Mutating a nanobody against a DUF4376 domain-containing protein

The surface this nanobody covers is centered on one helix of its target, a DUF4376 domain-containing protein from Pseudomonadota. The helix presents a mix of nonpolar and polar side chains, and the stretch that follows it adds acidic residues and a short hydrophobic strand.

Target sequence: MAYELHIERRSHELTIAEWQTAVIQLDGVRLANNDSSAVNPSTGEVISMANRDGVAEILLESGEWATCFHFVRGQISFRATATISMASDPAHIAAAKLATALGAEIVGDEGETYDWQVG

Starting nanobody: QVQLVESGGGLVQAGGSLRLSCAASGRIDSIYIMGWFRQAPGKERDIVAAINEKKKKIYYADSVKGRFTISRDNAKNTVYLQMNSLKPEDTAVYYCNAHDSSGPGPVEGSSWGQGTQVTVSS

Predicted starting complex, target first:
Amino acid sequence: MAYELHIERRSHELTIAEWQTAVIQLDGVRLANNDSSAVNPSTGEVISMANRDGVAEILLESGEWATCFHFVRGQISFRATATISMASDPAHIAAAKLATALGAEIVGDEGETYDWQVG
Amino acid sequence: QVQLVESGGGLVQAGGSLRLSCAASGRIDSIYIMGWFRQAPGKERDIVAAINEKKKKIYYADSVKGRFTISRDNAKNTVYLQMNSLKPEDTAVYYCNAHDSSGPGPVEGSSWGQGTQVTVSS
Repeated sequence: MAYELHIERRSHELTIAEWQTAVIQLDGVRLANNDSSAVNPSTGEVISMANRDGVAEILLESGEWATCFHFVRGQISFRATATISMASDPAHIAAAKLATALGAEIVGDEGETYDWQVG
Repeated sequence: QVQLVESGGGLVQAGGSLRLSCAASGRIDSIYIMGWFRQAPGKERDIVAAINEKKKKIYYADSVKGRFTISRDNAKNTVYLQMNSLKPEDTAVYYCNAHDSSGPGPVEGSSWGQGTQVTVSS
């Protein structure tokens, strides 16, 4: 099942600048690389080929970085893995710290709220 | 309250250089991140570079690594952005940002400058 959780602020939508600032504050979380660009040979116009703005990766115990958080329409979405409720889960740890930095709550697709402690 | 005053923007030819400055004043003792964002026409404001004093780390967006250098003069509470090898794609309004550890989040605990225009002609 693809169940998603959200980091959202009920008083005001998050901006991408807020999101990016929060991500760079944390260890174990980083902003994803920018997409490649191309030049239109007919006009000389630079064209962005794909959009990873607002995407953040988390550092896994393997040492690899994995895509985790997506900024969409003023909130952050991430997938609830089987271990997401465990305080040792890298996405759990990152989400708790990000929500705190953003003054935001973690909310499930059905409206349930999560009070994950920052460790 | 933190006030940020930006300077150093202007028009420059591709391959040229500019140095942006951002002086912070007011309640500056709790600021731990200062940095630069930019906003190109039709795009959202996007991070360029930042200094995190609490973690002693510097961040650069991939698009500016090797060309831009951020530095901070703590005695003057001023952050600088040295921009070398400028490209037309660097054209944007550049905003200084400071994040204060006492606020509830980046927007509500942060301050922004007025912005300074950088235009890189081909």

Numbering is sequential along each chain and follows no antibody scheme. At the start, binder framework residues F37, E44, D46, I47 and W112 lie along the helix, while CDR1 and CDR2 gather around its far end, near target Q25. All structures here are computed, so read every binding effect as a prediction rather than a measurement. Each round mutates the running best, beginning with the starting nanobody.

Round 1. Y32N and Y59R replace two binder tyrosines: Y32 in CDR1 hydrogen-bonds to target Q25, and Y59 in CDR2 rests on target I24 and L31. Set against the running best, the pair is predicted to underperform. No reliable binding pose emerges, and both mutations are dropped. Losing aromatic surface may be the cost, but the two effects cannot be separated.

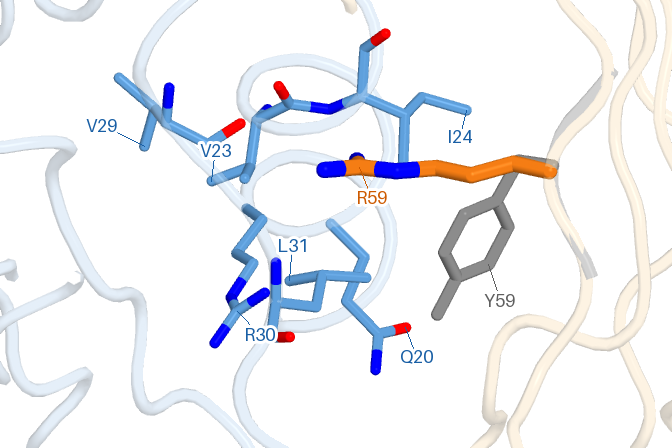
Y59R is overlaid on the earlier pose near target I24 and L31, with the old side chain gray, the new one orange and target residues blue. Throughout, dashed lines are the polar contacts of just the one model drawn; the description keeps to bonds found in a majority of the models.

Round 2. G105N adds a side chain to a CDR3 glycine that only grazes target A101, L102 and G103. Taken on its own, it appears to favor binding in the model. The asparagine settles against target L102 and G103, which seems to outweigh losing the hydrogen bond from binder Y32 to target Q25 and the salt bridge from binder K55 to target D27. G105N is kept.

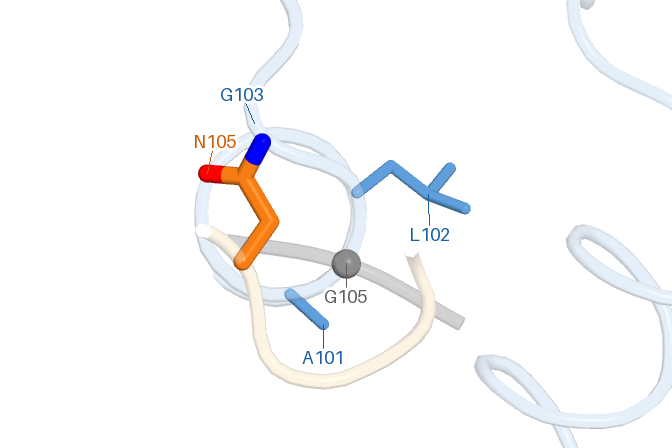
G105N is shown with target A101, L102 and G103.

Round 3. H99T and E108D shorten two CDR3 residues: H99 lies against target T21, while E108 contacts target R9 and hydrogen-bonds to target H12. The way I see it, the pair is a loss for predicted binding. The threonine merely brushes target T21 and Q25, and the aspartate has no lasting partner. Reduced reach probably costs more than the contacts gained elsewhere repay, and neither mutation is kept.

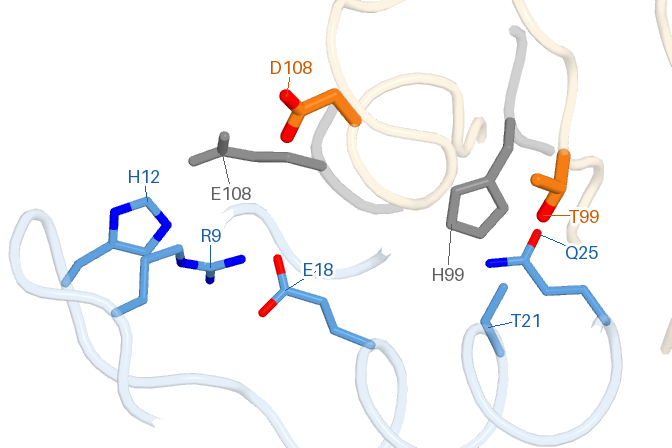
H99T and E108D are shown with target R9, H12, E18, T21 and Q25.

Round 4. I33Y enlarges a CDR1 residue that leans on target Q25. Should it be adopted, the target is expected to be held more weakly. The ring moves onto target T21 and I24, while binder D62, N105 and V107 each lose a contact. Making room for it may disturb the wider fit, so isoleucine stays.

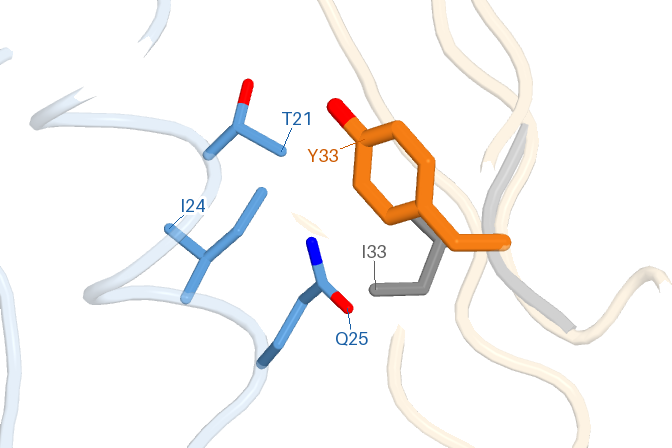
I33Y is shown with target T21, I24 and Q25, the old binder overlaid on the new pose.

Round 5. I33T puts a smaller, more polar residue at the same contact with target Q25. When it is introduced into the running best, predicted binding is weakened. The variant cannot be placed with confidence and is discarded. Together with round 4, this suggests that the site suits a medium-sized nonpolar side chain.

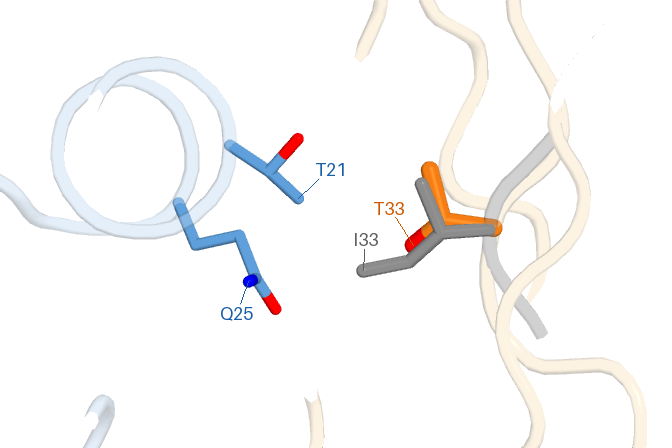
I33T is overlaid on the earlier pose beside target T21 and Q25.

Round 6. V107H and E108K alter neighbors in CDR3, where V107 touches target E18, T21, A22 and L102, and E108 meets target R9 and H12. Put simply, the pair is predicted to make this binder stick far less tightly. There is no dependable pose to inspect. Lysine could repel target R9, and histidine could fit poorly in the valine's place, but neither effect is isolated. Both are dropped.

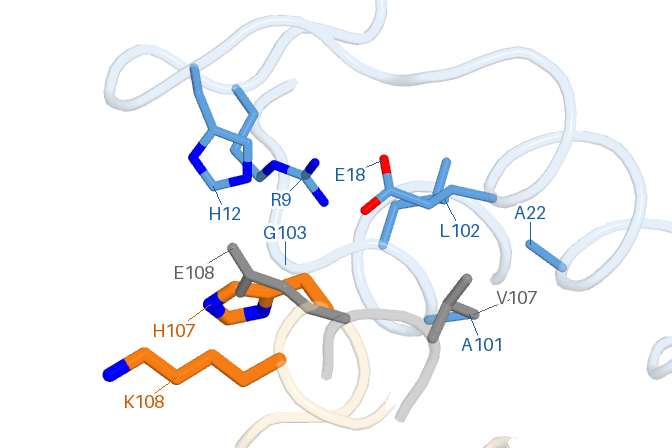
V107H and E108K are overlaid on the earlier pose near target R9, H12, E18, A22 and L102.

Round 7. V107G removes the binder side chain that touches target E18, T21, A22 and L102. Its predicted standing is below the running best. Glycine only skims target E18 and A101, and binder N105 loses its hold on target L102 and G103. Lost packing and a floppier loop are likely causes, and valine is retained.

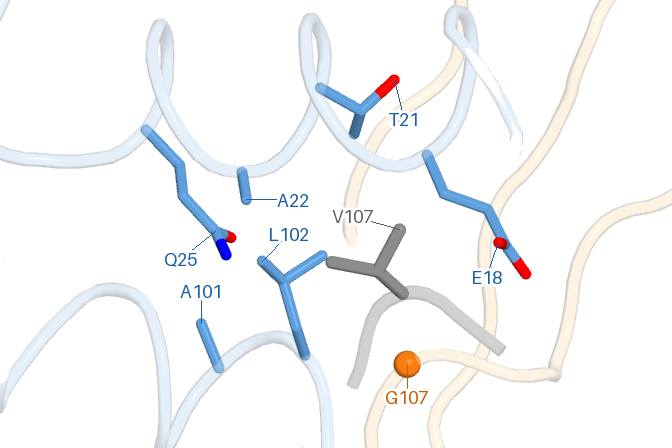
V107G is shown with target E18, T21, A22, A101 and L102.

Round 8. Y59K replaces the CDR2 ring that covers target I24 and L31. On its own, it appears to disfavor modeled binding strongly. No trustworthy pose is found, and tyrosine stays. A charged, flexible side chain is probably a poor cover for this hydrophobic patch, a reading that also fits the arginine in round 1.

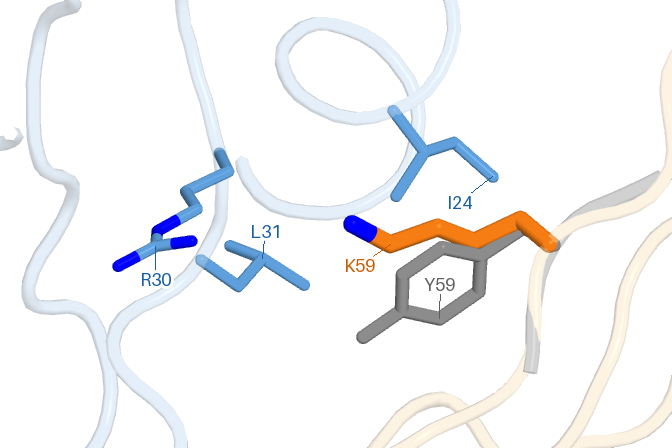
Y59K is overlaid on the earlier pose near target I24, R30 and L31.

Round 9. E108D, now alone, trims one methylene from the binder glutamate that reaches target R9 and H12. As I read the prediction, this is a loss for binding. Aspartate makes no stable contact, and nearby binder N105 and V107 lose some packing. Since the charge is unchanged, length seems to matter, and glutamate stays. This mutation could account for round 3 without any harm from H99T.

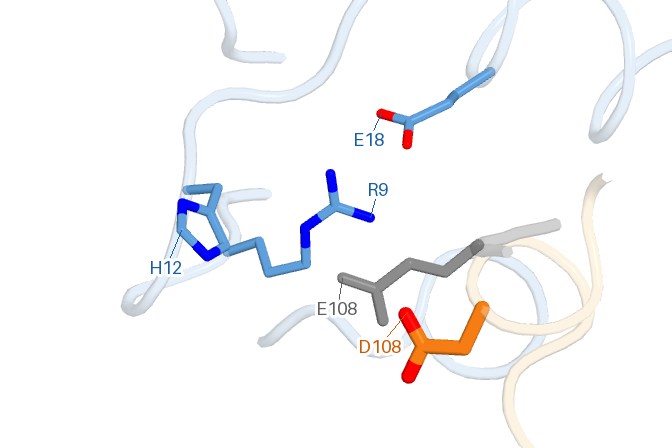
E108D is shown with target R9, H12 and E18.

Round 10. K55D reverses the charge of a CDR2 lysine that hydrogen-bonds to the backbone of target Q25. Should it be adopted, the predicted hold on the target becomes far weaker. The complex has no convincing pose, and the mutation is dropped. Aspartate cannot donate that hydrogen bond and may also be repelled by nearby target D27.

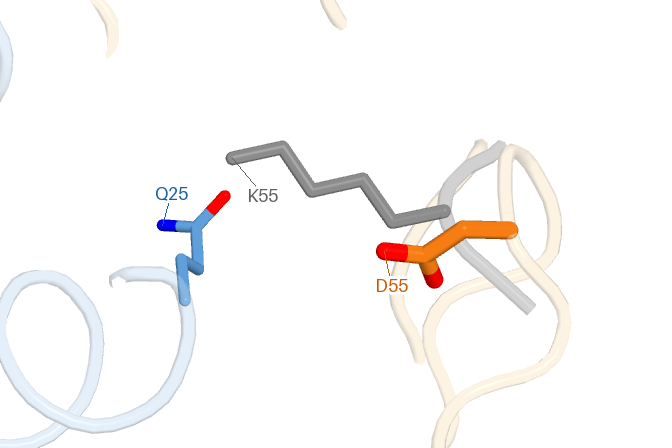
K55D is overlaid on the earlier pose beside target Q25.

Round 11. K55F and P106V replace that same lysine, bonded to the target Q25 backbone, and a CDR3 proline resting on target A101. When both enter the running best, predicted binding improves, and they are carried forward. The pose shifts, with phenylalanine lying against target L26 and D27 and binder N52 bonding to the backbone of target I24. Valine contacts target T21, A22 and A101 and forms a backbone-to-backbone hydrogen bond with the last, plausibly using the amide hydrogen that proline lacks. Either mutation, or both, could supply the gain.

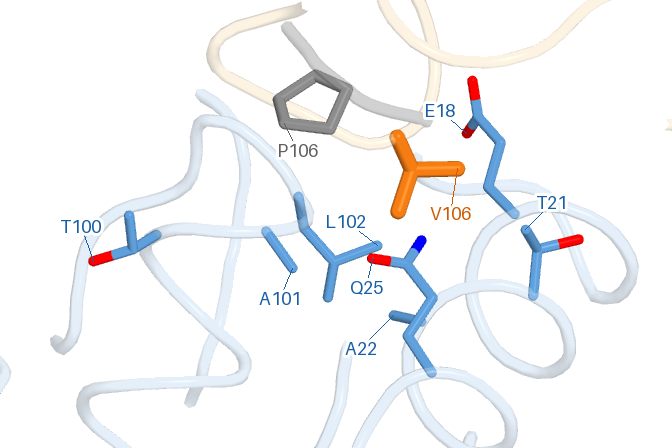
P106V is shown with target E18, T21, A22 and A101.

Round 12. N97L changes a residue at the base of CDR3 that hardly reaches target T21. Put simply, it makes the modeled binder stick far more tightly, and it is kept. Leucine touches target T21 just as lightly, and binder H99 loses contact with target Q25, so the contacts do not explain the gain. A nonpolar residue here may support the loop better.

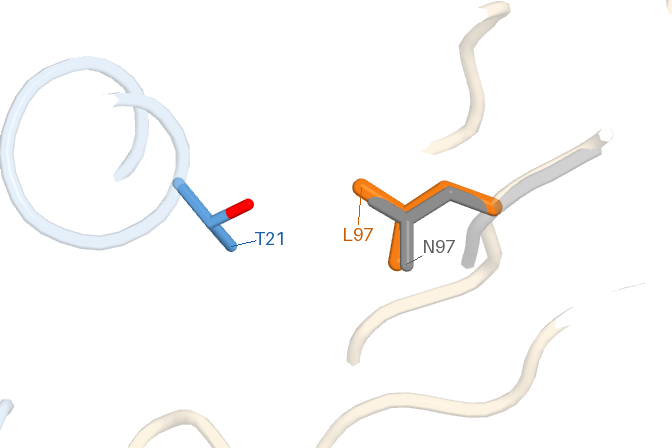
N97L is shown with target T21.

Round 13. V107L lengthens a CDR3 residue whose only firm contact is now target E18. In predicted standing, it roughly matches the running best. Leucine brushes target R9, E18, A101 and L102, while binder Y32 parts from target Q25. The extra carbon apparently finds no pocket to fill, and valine stays.

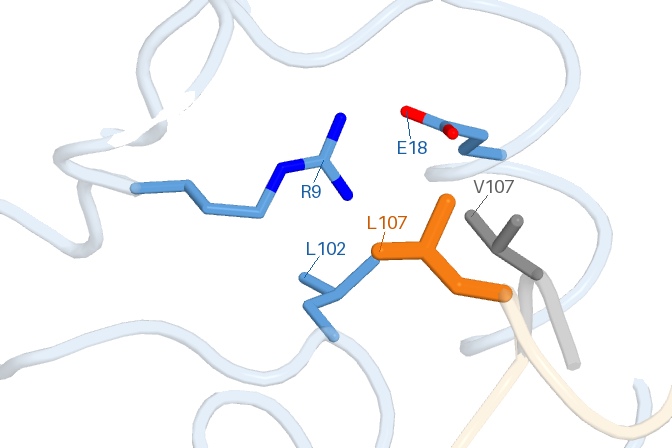
V107L is shown with target R9, E18 and L102.

Round 14. I28T changes a CDR1 residue with no persistent target contact. Taken alone, it appears neutral for computed binding. Threonine makes no lasting contact either, as expected for a position outside the interface. The running best is unchanged.

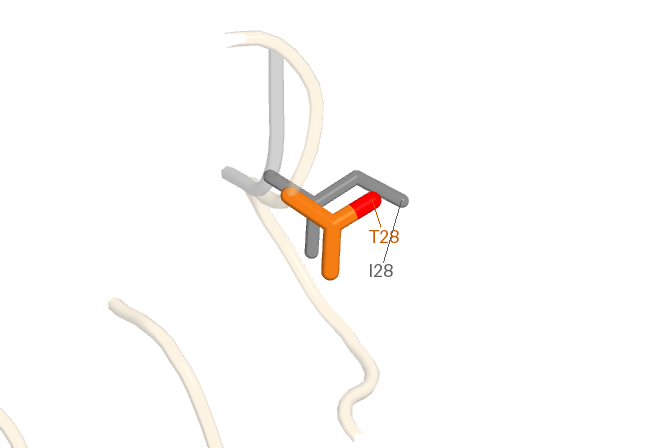
I28T is shown with no target residue close enough to draw.

Round 15. V106Y puts a large ring where the CDR3 valine nestles among target E18, T21, A22 and A101 and bonds to the A101 backbone. The way I see it, this is a large loss for predicted binding. Tyrosine only grazes target Q25 and A101, the backbone bond disappears, and the pose shifts, taking binder Y32 and F55 off target Q25. The niche is probably too small for the ring, so valine remains.

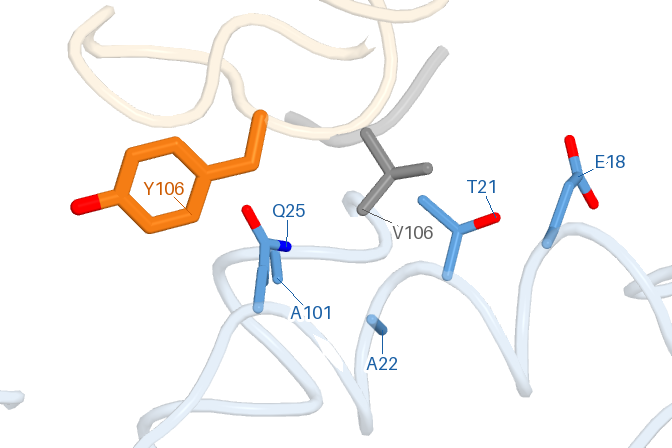
V106Y is shown with target E18, T21, A22, Q25 and A101.

Round 16. G103Y replaces a binder CDR3 glycine that has no regular contact with the target. Should it be adopted, the target is expected to be held more tightly. Tyrosine itself only skims target Q25, but binder K57 gains hydrogen bonds to the backbone of target L26 and V29, and binder L97 closes onto target T21. Binder Y32 loses target Q25, and binder I33 loses target I24. The benefit may be indirect, through a change in loop shape, and G103Y is kept.

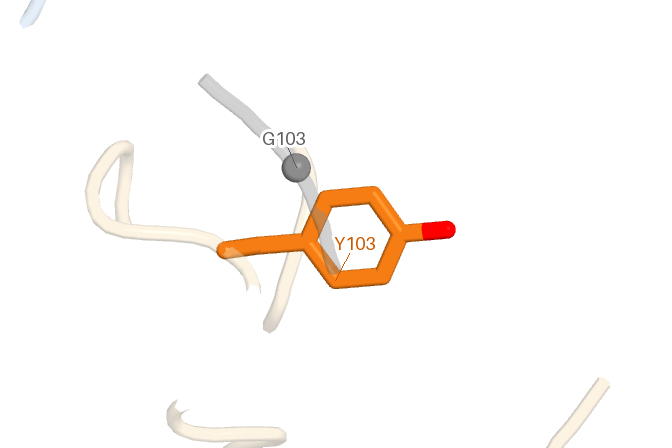
Binder G103Y is shown with no target residue near enough to draw.

Round 17. F55I swaps the CDR2 ring lying on target L26 and D27 for a branched aliphatic side chain. When it is introduced, predicted binding is left essentially unchanged. Isoleucine keeps the contact with target D27 but not L26, while binder I33 regains target I24. An aromatic ring therefore seems optional here, though the running best keeps phenylalanine.

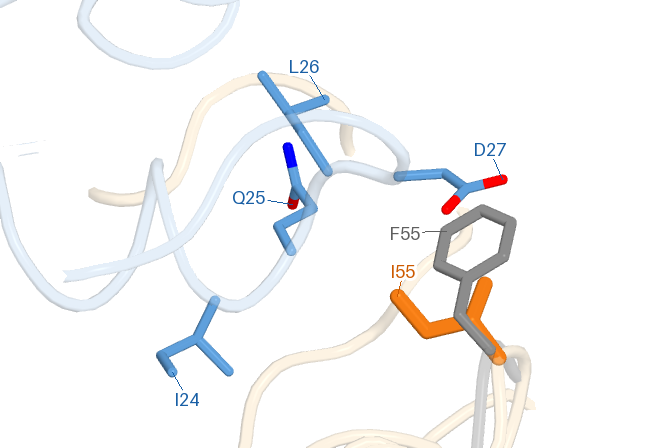
F55I is shown with target I24, Q25, L26 and D27.

The best design overall comes from round 16. It carries K55F, N97L, G103Y, G105N and P106V, has a confidently modeled interface, and is predicted to bind far better than the start.

Final nanobody: QVQLVESGGGLVQAGGSLRLSCAASGRIDSIYIMGWFRQAPGKERDIVAAINEKFKKIYYADSVKGRFTISRDNAKNTVYLQMNSLKPEDTAVYYCLAHDSSYPNVVEGSSWGQGTQVTVSS

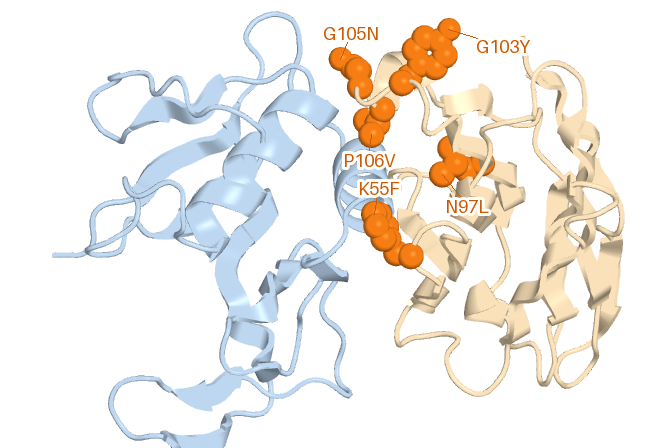
The final complex is shown with the target pale blue, the binder pale orange and the side chains that differ from the start as orange spheres.

The predictions favor a binder that lays its framework along target I16, A17, Q20 and I24 and adds closely fitted loops. In CDR1 and CDR2, they favor isoleucine at binder position 33, tyrosine at 59 over target I24 and L31, and a nonpolar residue at 55. Binder N52 and K57 supply hydrogen bonds to the target backbone, although neither is tested by mutation.

In CDR3, they favor leucine at 97, tyrosine at 103 and asparagine at 105, all positions that begin with little or no contact. They also favor a compact valine at 106 with its backbone bonded to target A101, valine or leucine at 107, and the full reach of glutamate at 108. They argue against lysine at binder position 59, aspartate at 55 or 108, tyrosine at 33 or 106, threonine at 33 and glycine at 107.